Changing a nanobody against a MipA/OmpV family protein

The starting design is a 115-residue nanobody that sits on a patch of loops and short helices of its target, a MipA/OmpV family protein from Rhabdonatronobacter sediminivivens.

Starting design: QVQLQESGGGLVQAGGSLRLSCAASGSDIGKSRMTWYRQAPGKQREWVATMEKKDYLTYASSVEGRFTLSRDNAKNTVYLQMNSLKPEDTAVYYCNLGEGYDLYWGQGTQVTVSS

Target: MALAESPRLAFGLGPQAVIAPSYPGADSYTARPGAIFQLQNLRLGGVTLSESDGWFDRDGTGFRGSLRVLSARKASDNPELQGLEDLSTALELGGGIYHKTREFQIYLDLRHGVTGHRGWVGEAGIDMFLRPVDGLTLAAGPRVGFADGGYMRQYFGVTGAESADSGLAAFTPGSGFHSAGVGLRAVYELNQDWAILGSVGYDRLIGDAGRSPIARQGSRDQFSVTLGVARVLRLH

This is the structural model for those sequences.
Amino acid sequence: MALAESPRLAFGLGPQAVIAPSYPGADSYTARPGAIFQLQNLRLGGVTLSESDGWFDRDGTGFRGSLRVLSARKASDNPELQGLEDLSTALELGGGIYHKTREFQIYLDLRHGVTGHRGWVGEAGIDMFLRPVDGLTLAAGPRVGFADGGYMRQYFGVTGAESADSGLAAFTPGSGFHSAGVGLRAVYELNQDWAILGSVGYDRLIGDAGRSPIARQGSRDQFSVTLGVARVLRLH
Amino acid sequence: QVQLQESGGGLVQAGGSLRLSCAASGSDIGKSRMTWYRQAPGKQREWVATMEKKDYLTYASSVEGRFTLSRDNAKNTVYLQMNSLKPEDTAVYYCNLGEGYDLYWGQGTQVTVSS
């Protein structure tokens, strides 16, 4: 068997449907379009900066990209938030480190809101892998989320002025862990170029996020579902 | 058509108690955010306490432990029990009902706490 040469740049790209809370701490849910992006290989100047095993990280210790999009939070869409400042859509870009075997992975991701909140956020967790049929890989396990004070104050804080205008108690959260939960990710590889990707997540808001009047008037329990299809694009 | 009627204000000695009532018509208080504010002469309106639709209750730090919200769904009325009153609690107290994007206000009831 001959191994294929690694490309200079490979990434997965495609659309997905997302069902998630209307905002962090909401008890209401929205269905919306989203996108799948996953860097799979990157070489610059002959140096490999990132390399995956298809849709998954390579076994061993390595680095990976990390990306998340948070929807805008607007009072015009959420009457229970009247009097609070609107938050724009946030694009979070960053990277992570991991250690992976065939059976499990531990990881730590760190991202910066390059638009929107402009804060630092992160996630650490453990995944266990199961391969029930050819082409299908499941990854599931616990995770925790954390963030700097800027992120926490924007999504879970209520200023004095906002309190007067909204009837929510004033609240100034600090940096720290904001959630703990479990996730399931499924990847069904149709061929070398195409895959179906889905996820189900549950996170409980904890710490200052769980104490926030925003989460208390909504819900500390946060569920999410995604389903999409993506293509691997390669440049050698 | 939503109307709010506050009552229960009056003059009381420091350390005393009053119970304010906010009777609503034209809207179900159980499905609304019910908020009490107060305004002393020459001061900005101050948030006092909020009852969320899920009976999540919050209080300003200046009144926590002394004031208690409750409701009677049969009478469509929210109550603010005010104990251990201080002269600093002297103000006109307003009830507010939030239903969707609409905010409704009562006329206010005067609370005066003498030393």

Residues are numbered sequentially along each chain, not by an antibody scheme. The nanobody's R33 in CDR1, W47 in the framework and T50 in CDR2 hydrogen-bond to the target backbone at S166 and G167. CDR2 also meets the target around R216 and Q217, and its K54 forms a salt bridge with target D27. In CDR3, Y101 lies against target S76 and P79.

All structures and shifts in binding here are computed by a model, not measured. Each step alters the best design so far, called the template.

What does T50A do, given that the binder's threonine hydrogen-bonds to the backbone of target G167?

Prediction: The change is predicted to be very harmful, and it is dropped. The model cannot place this variant on the target reliably. Alanine has no hydroxyl group, so loss of the hydrogen bond is a plausible cause.

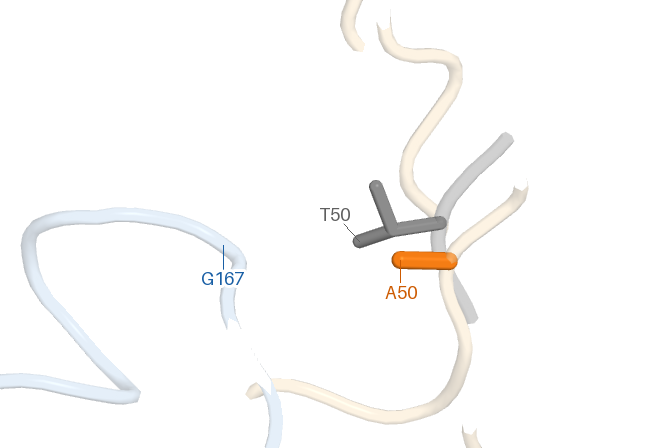
T50A beside target G167, with the old side chain in gray, the new one in orange and the target in blue. Only one of the repeated predictions is pictured each time, with dashes for its possible hydrogen bonds; a bond that most other predictions lack is treated as absent in the text.

What happens with R33N and T58L together? The binder's R33 hydrogen-bonds to the backbone of target E80 and S166 and rests on L168, while its T58 touches target A169.

Prediction: Predicted binding is weaker, so the template stays. No dependable bound structure emerges. Asparagine may be too short to span the backbone sites that arginine links, but its effect cannot be separated from that of the leucine.

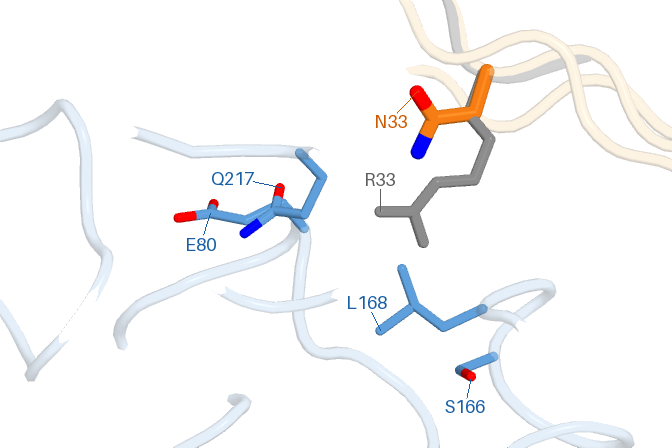
R33N, overlaid on the template's pose, with target E80, S166, L168 and Q217.

How does R33L fare alongside Y101V? R33 has the contacts just described, and the binder's Y101 hydrogen-bonds to the backbone of target S76 while lying against S76 and P79.

Prediction: The pair gives much weaker predicted binding and is set aside. Its placement on the target is uncertain. Neither new side chain can form hydrogen bonds, which may matter, though either change could account for most of the loss.

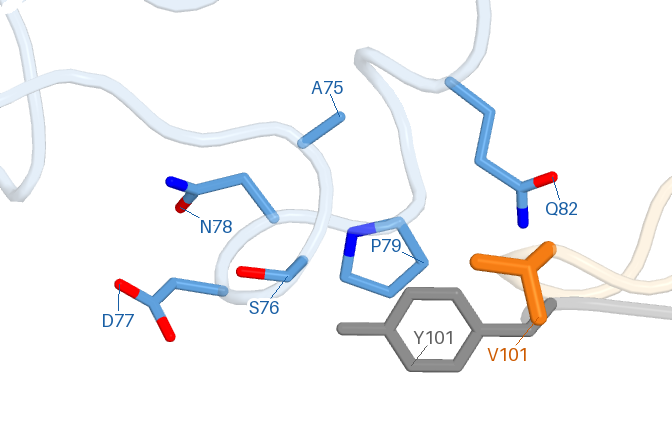
Y101V, overlaid on the template's pose, with target A75 through P79 and Q82.

What comes of G98L, at a CDR3 glycine that has no consistent contact with the target?

Prediction: Predicted binding is stronger, and G98L enters the template. The leucine brushes target P79 and Q82, and the binder's T50 now also nestles against target G167. The new side chain may fill a little empty space or steady CDR3, since leucine allows the backbone less freedom than glycine.

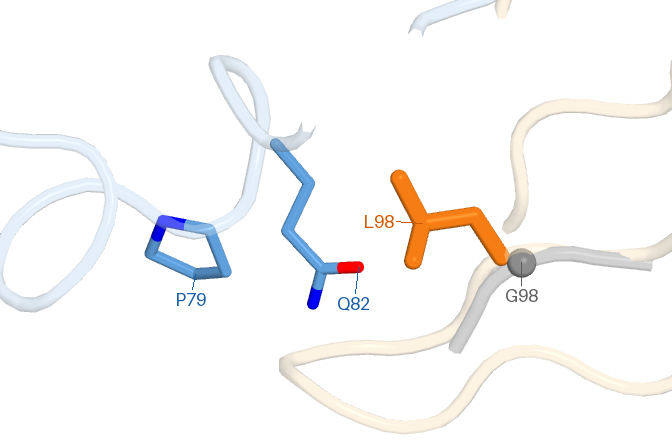
G98L with target P79 and Q82.

What about Y56D with L103F? The binder's Y56 leans on target P213 and R216, whereas its L103, in CDR3, has no regular partner.

Prediction: This step is predicted to be helpful, and both changes are kept. D56 forms a salt bridge with target R216, and F103 settles against target Q82 and S166. The binder's R33 and T35 gain contact with target G167, and its R45 hydrogen-bonds to the backbone of target A164. Charge pairing and the broad phenyl ring could both contribute.

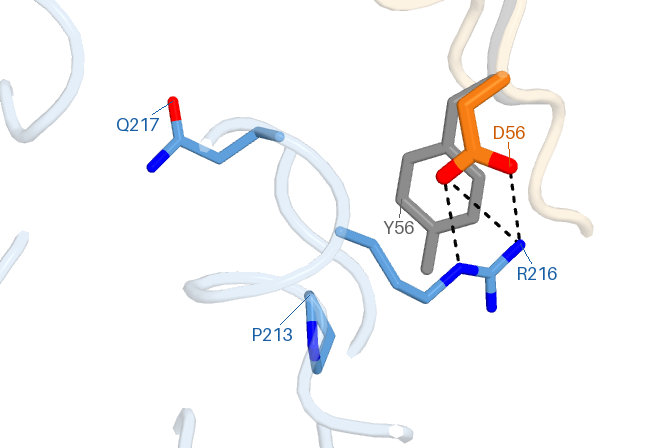
Y56D with target P213, R216 and Q217.

What follows from S32K, L57T and T58D? On the binder, S32 makes no lasting target contact, L57 grazes target R216, and T58 rests on target A169.

Prediction: All three join the template, because predicted binding is stronger. D58 keeps the A169 contact and adds a salt bridge to target R216, while K32 and T57 engage no more than their predecessors. The bridge to target D27 passes from binder K54 to K53. The acid at 58 is the most visible explanation, although it is not tested alone.

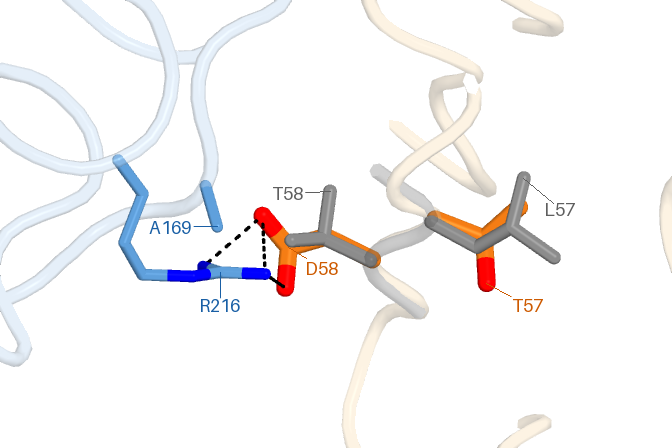
T58D and L57T with target A169 and R216.

What does D56E do, now that the template's D56 only grazes target R216?

Prediction: Predicted binding is essentially unchanged, and D56 stays. The longer glutamate reaches R216 to form a salt bridge. That may add little because the binder's D58 already pairs with the same arginine.

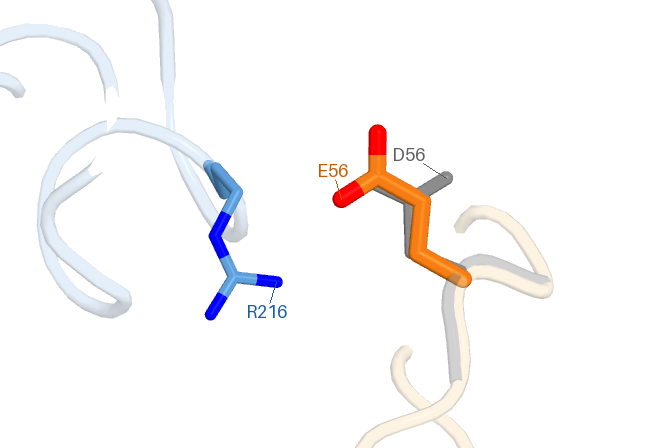
D56E with target R216.

How does Y101R fare? In this template, the tyrosine hydrogen-bonds to the backbone of target S76 and lies across S76, P79 and Q82.

Prediction: Arginine is predicted to be harmful and is not adopted. It keeps the hydrogen bond and the contacts with target P79 and Q82, and adds a backbone hydrogen bond to Q82, but no longer fits closely against S76. A flexible, charged side chain may be costly to confine on these uncharged residues.

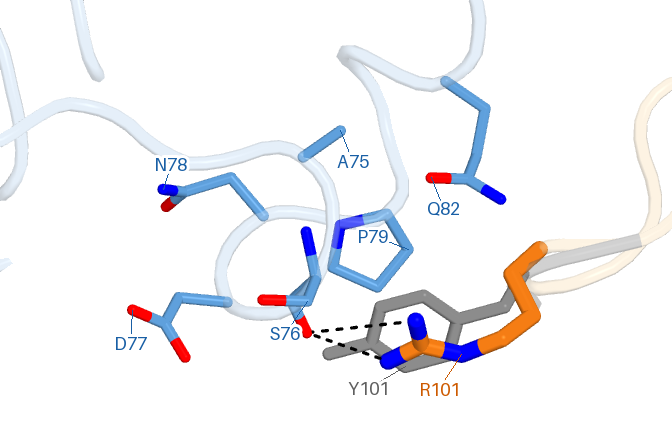
Y101R with target A75 through P79 and Q82.

And Y101K, replacing the same tyrosine on target S76, P79 and Q82?

Prediction: Predicted binding is weaker, so Y101 remains. Lysine still touches target P79 and Q82 but loses S76 altogether. Together with the arginine result, this suggests that a long, positive side chain suits the spot poorly.

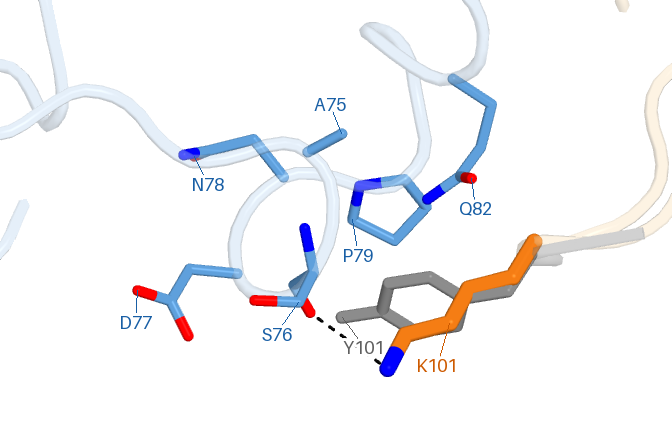
Y101K with target A75 through P79 and Q82.

What if D58T, Y101K and F103L come together? The binder's D58 pairs with target R216 and touches A169, its Y101 covers target S76, P79 and Q82, and its F103 lies on target Q82 and S166.

Prediction: The combination is predicted to be very harmful, and the template stands. T58 touches R216 without a salt bridge, K101 only skims P79 and Q82, and L103 shifts to target D165. Binder W47 loses target G167, and binder L98 loses target Q82. The binder's T35 and Y37 gain hydrogen bonds to the target backbone, but these apparently cannot offset losses at so many sites.

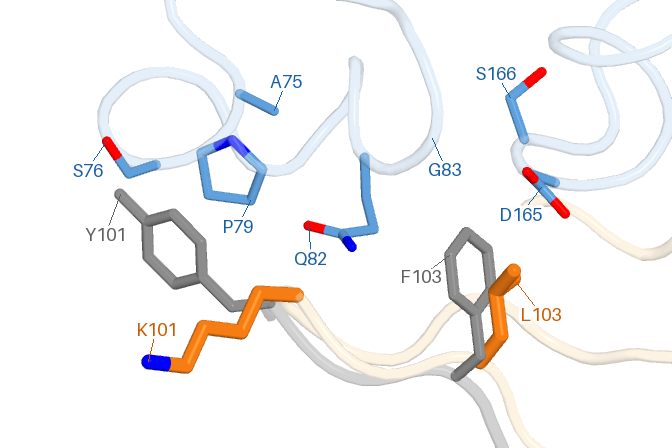
Y101K and F103L with target A75, S76, P79, Q82, G83, D165 and S166.

What is the effect of G30S, at a CDR1 position with no stable target contact?

Prediction: It is predicted to be harmless but brings no clear gain, so G30 stays. Serine finds no partner either, which probably explains the result, although the binder's K54 picks up a hydrogen bond to the backbone of target R216.

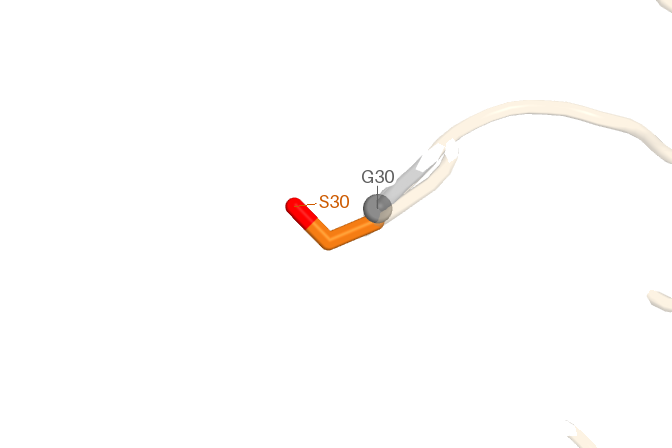
G30S, with no target residue near enough to be drawn.

What does L98Y do, where the template's leucine now sits against target Q82?

Prediction: Far weaker predicted binding leaves L98 in place. The model finds no trustworthy arrangement for the complex, so contacts cannot explain the result. A position that accommodates leucine may lack room for the larger, rigid tyrosine ring.

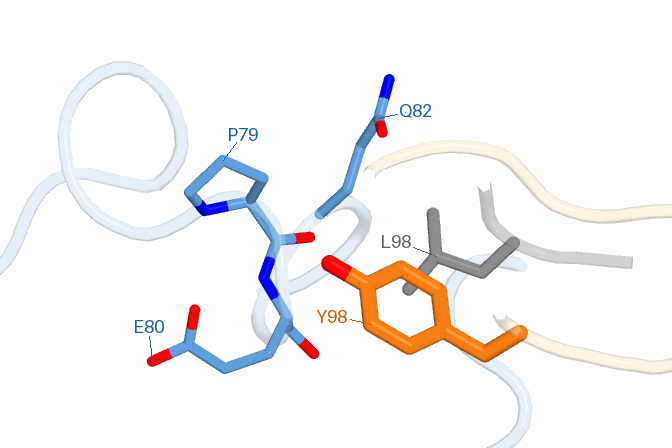
L98Y with target P79, E80 and Q82.

How do T50S, D58E and F103I fare as a group? The binder's T50 touches and hydrogen-bonds to target G167, its D58 meets target A169 and R216, and its F103 contacts target Q82 and S166.

Prediction: Predicted binding is much weaker, and none is kept. S50 preserves the hydrogen bond and E58 the salt bridge, but their close fits against G167 and A169, respectively, are gone. I103 only brushes target Q82 and D165. Looser packing is the likely problem, with the blame not assignable to one change.

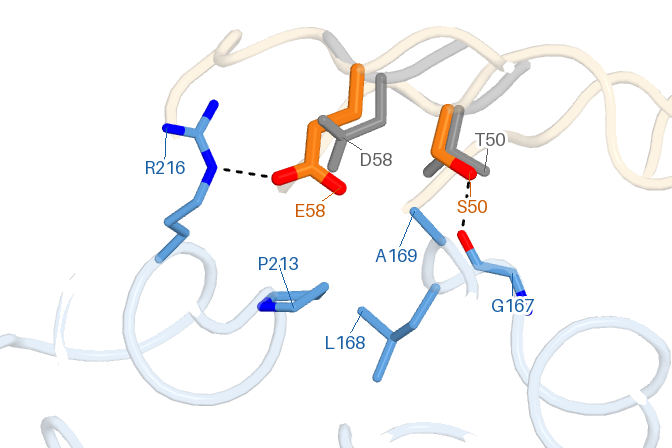
D58E and T50S with target G167, L168, A169, P213 and R216.

What results from G30S, D56E and F103L? On the binder, G30 has no regular partner, D56 lightly touches target R216, and F103 rests on target Q82 and S166.

Prediction: This step is predicted to be very harmful and is discarded. S30 and E56 behave like the residues they replace, but L103 leaves Q82 and S166 and scarcely reaches target D165. Binder W47 loses its hydrogen bond to target G167, while binder Y37 gains one to target S163. Since G30S and D56E are each harmless alone, F103L is the probable cause, perhaps because leucine cannot span the surface the ring covers.

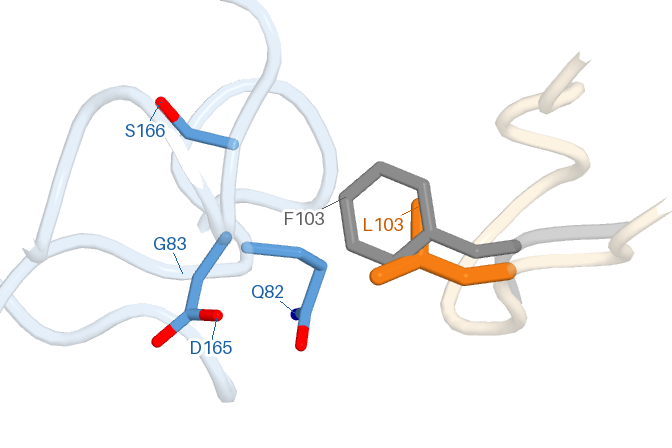
F103L with target Q82, G83, D165 and S166.

What happens with T50S, E52I and Y101P? The binder's T50 hydrogen-bonds to target G167, its E52 touches target Q217, and its Y101 lies on target S76, P79 and Q82.

Prediction: Predicted binding stays about level, and the template is retained. S50 keeps the hydrogen bond, I52 contacts target R216 and Q217, and P101 touches only Q82. Binder W47 and K53 gain contacts with target L168 and Q217, respectively, while binder K54 loses its hydrogen bond to target G218. The added packing may offset the missing tyrosine, or uncharged proline may simply be tolerated.

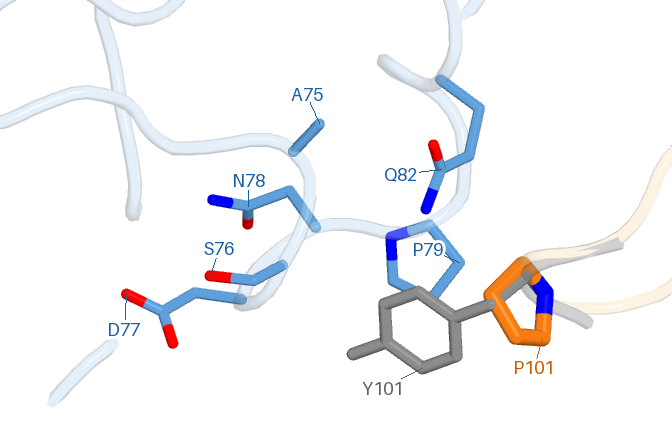
Y101P with target A75 through P79 and Q82.

The best design overall comes from the sixth step and carries S32K, Y56D, L57T, T58D, G98L and L103F. Its predicted binding is much stronger than that of the starting design, and its interface is modelled with confidence.

Final design: QVQLQESGGGLVQAGGSLRLSCAASGSDIGKKRMTWYRQAPGKQREWVATMEKKDDTDYASSVEGRFTLSRDNAKNTVYLQMNSLKPEDTAVYYCNLLEGYDFYWGQGTQVTVSS

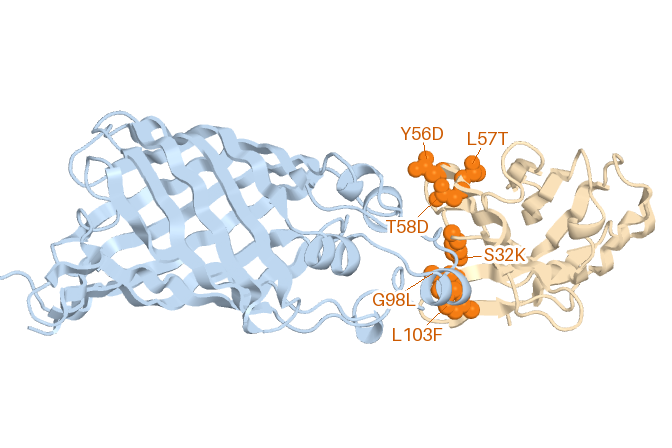
The whole final complex, with the target in pale blue, the binder in pale orange and side chains that differ from the start as orange spheres.

What does this target want from a binder? The predictions favor hydrogen bonds to its backbone around A164 to G167, supplied by the binder's R33, Y37, W47 and a small hydroxyl side chain at 50. They also favor complementary charges, with binder D58 facing target R216 and a CDR2 lysine facing target D27. Either acid serves at binder position 56. Around target Q82, the preferred CDR3 has leucine at 98, phenylalanine at 103 and tyrosine at 101, although proline at 101 is tolerated in one combination.

The same predictions argue against alanine at binder position 50, tyrosine at 98, arginine or lysine at 101, and probably smaller aliphatic side chains at 103. Replacing R33 also looks risky, though that evidence comes only from paired changes.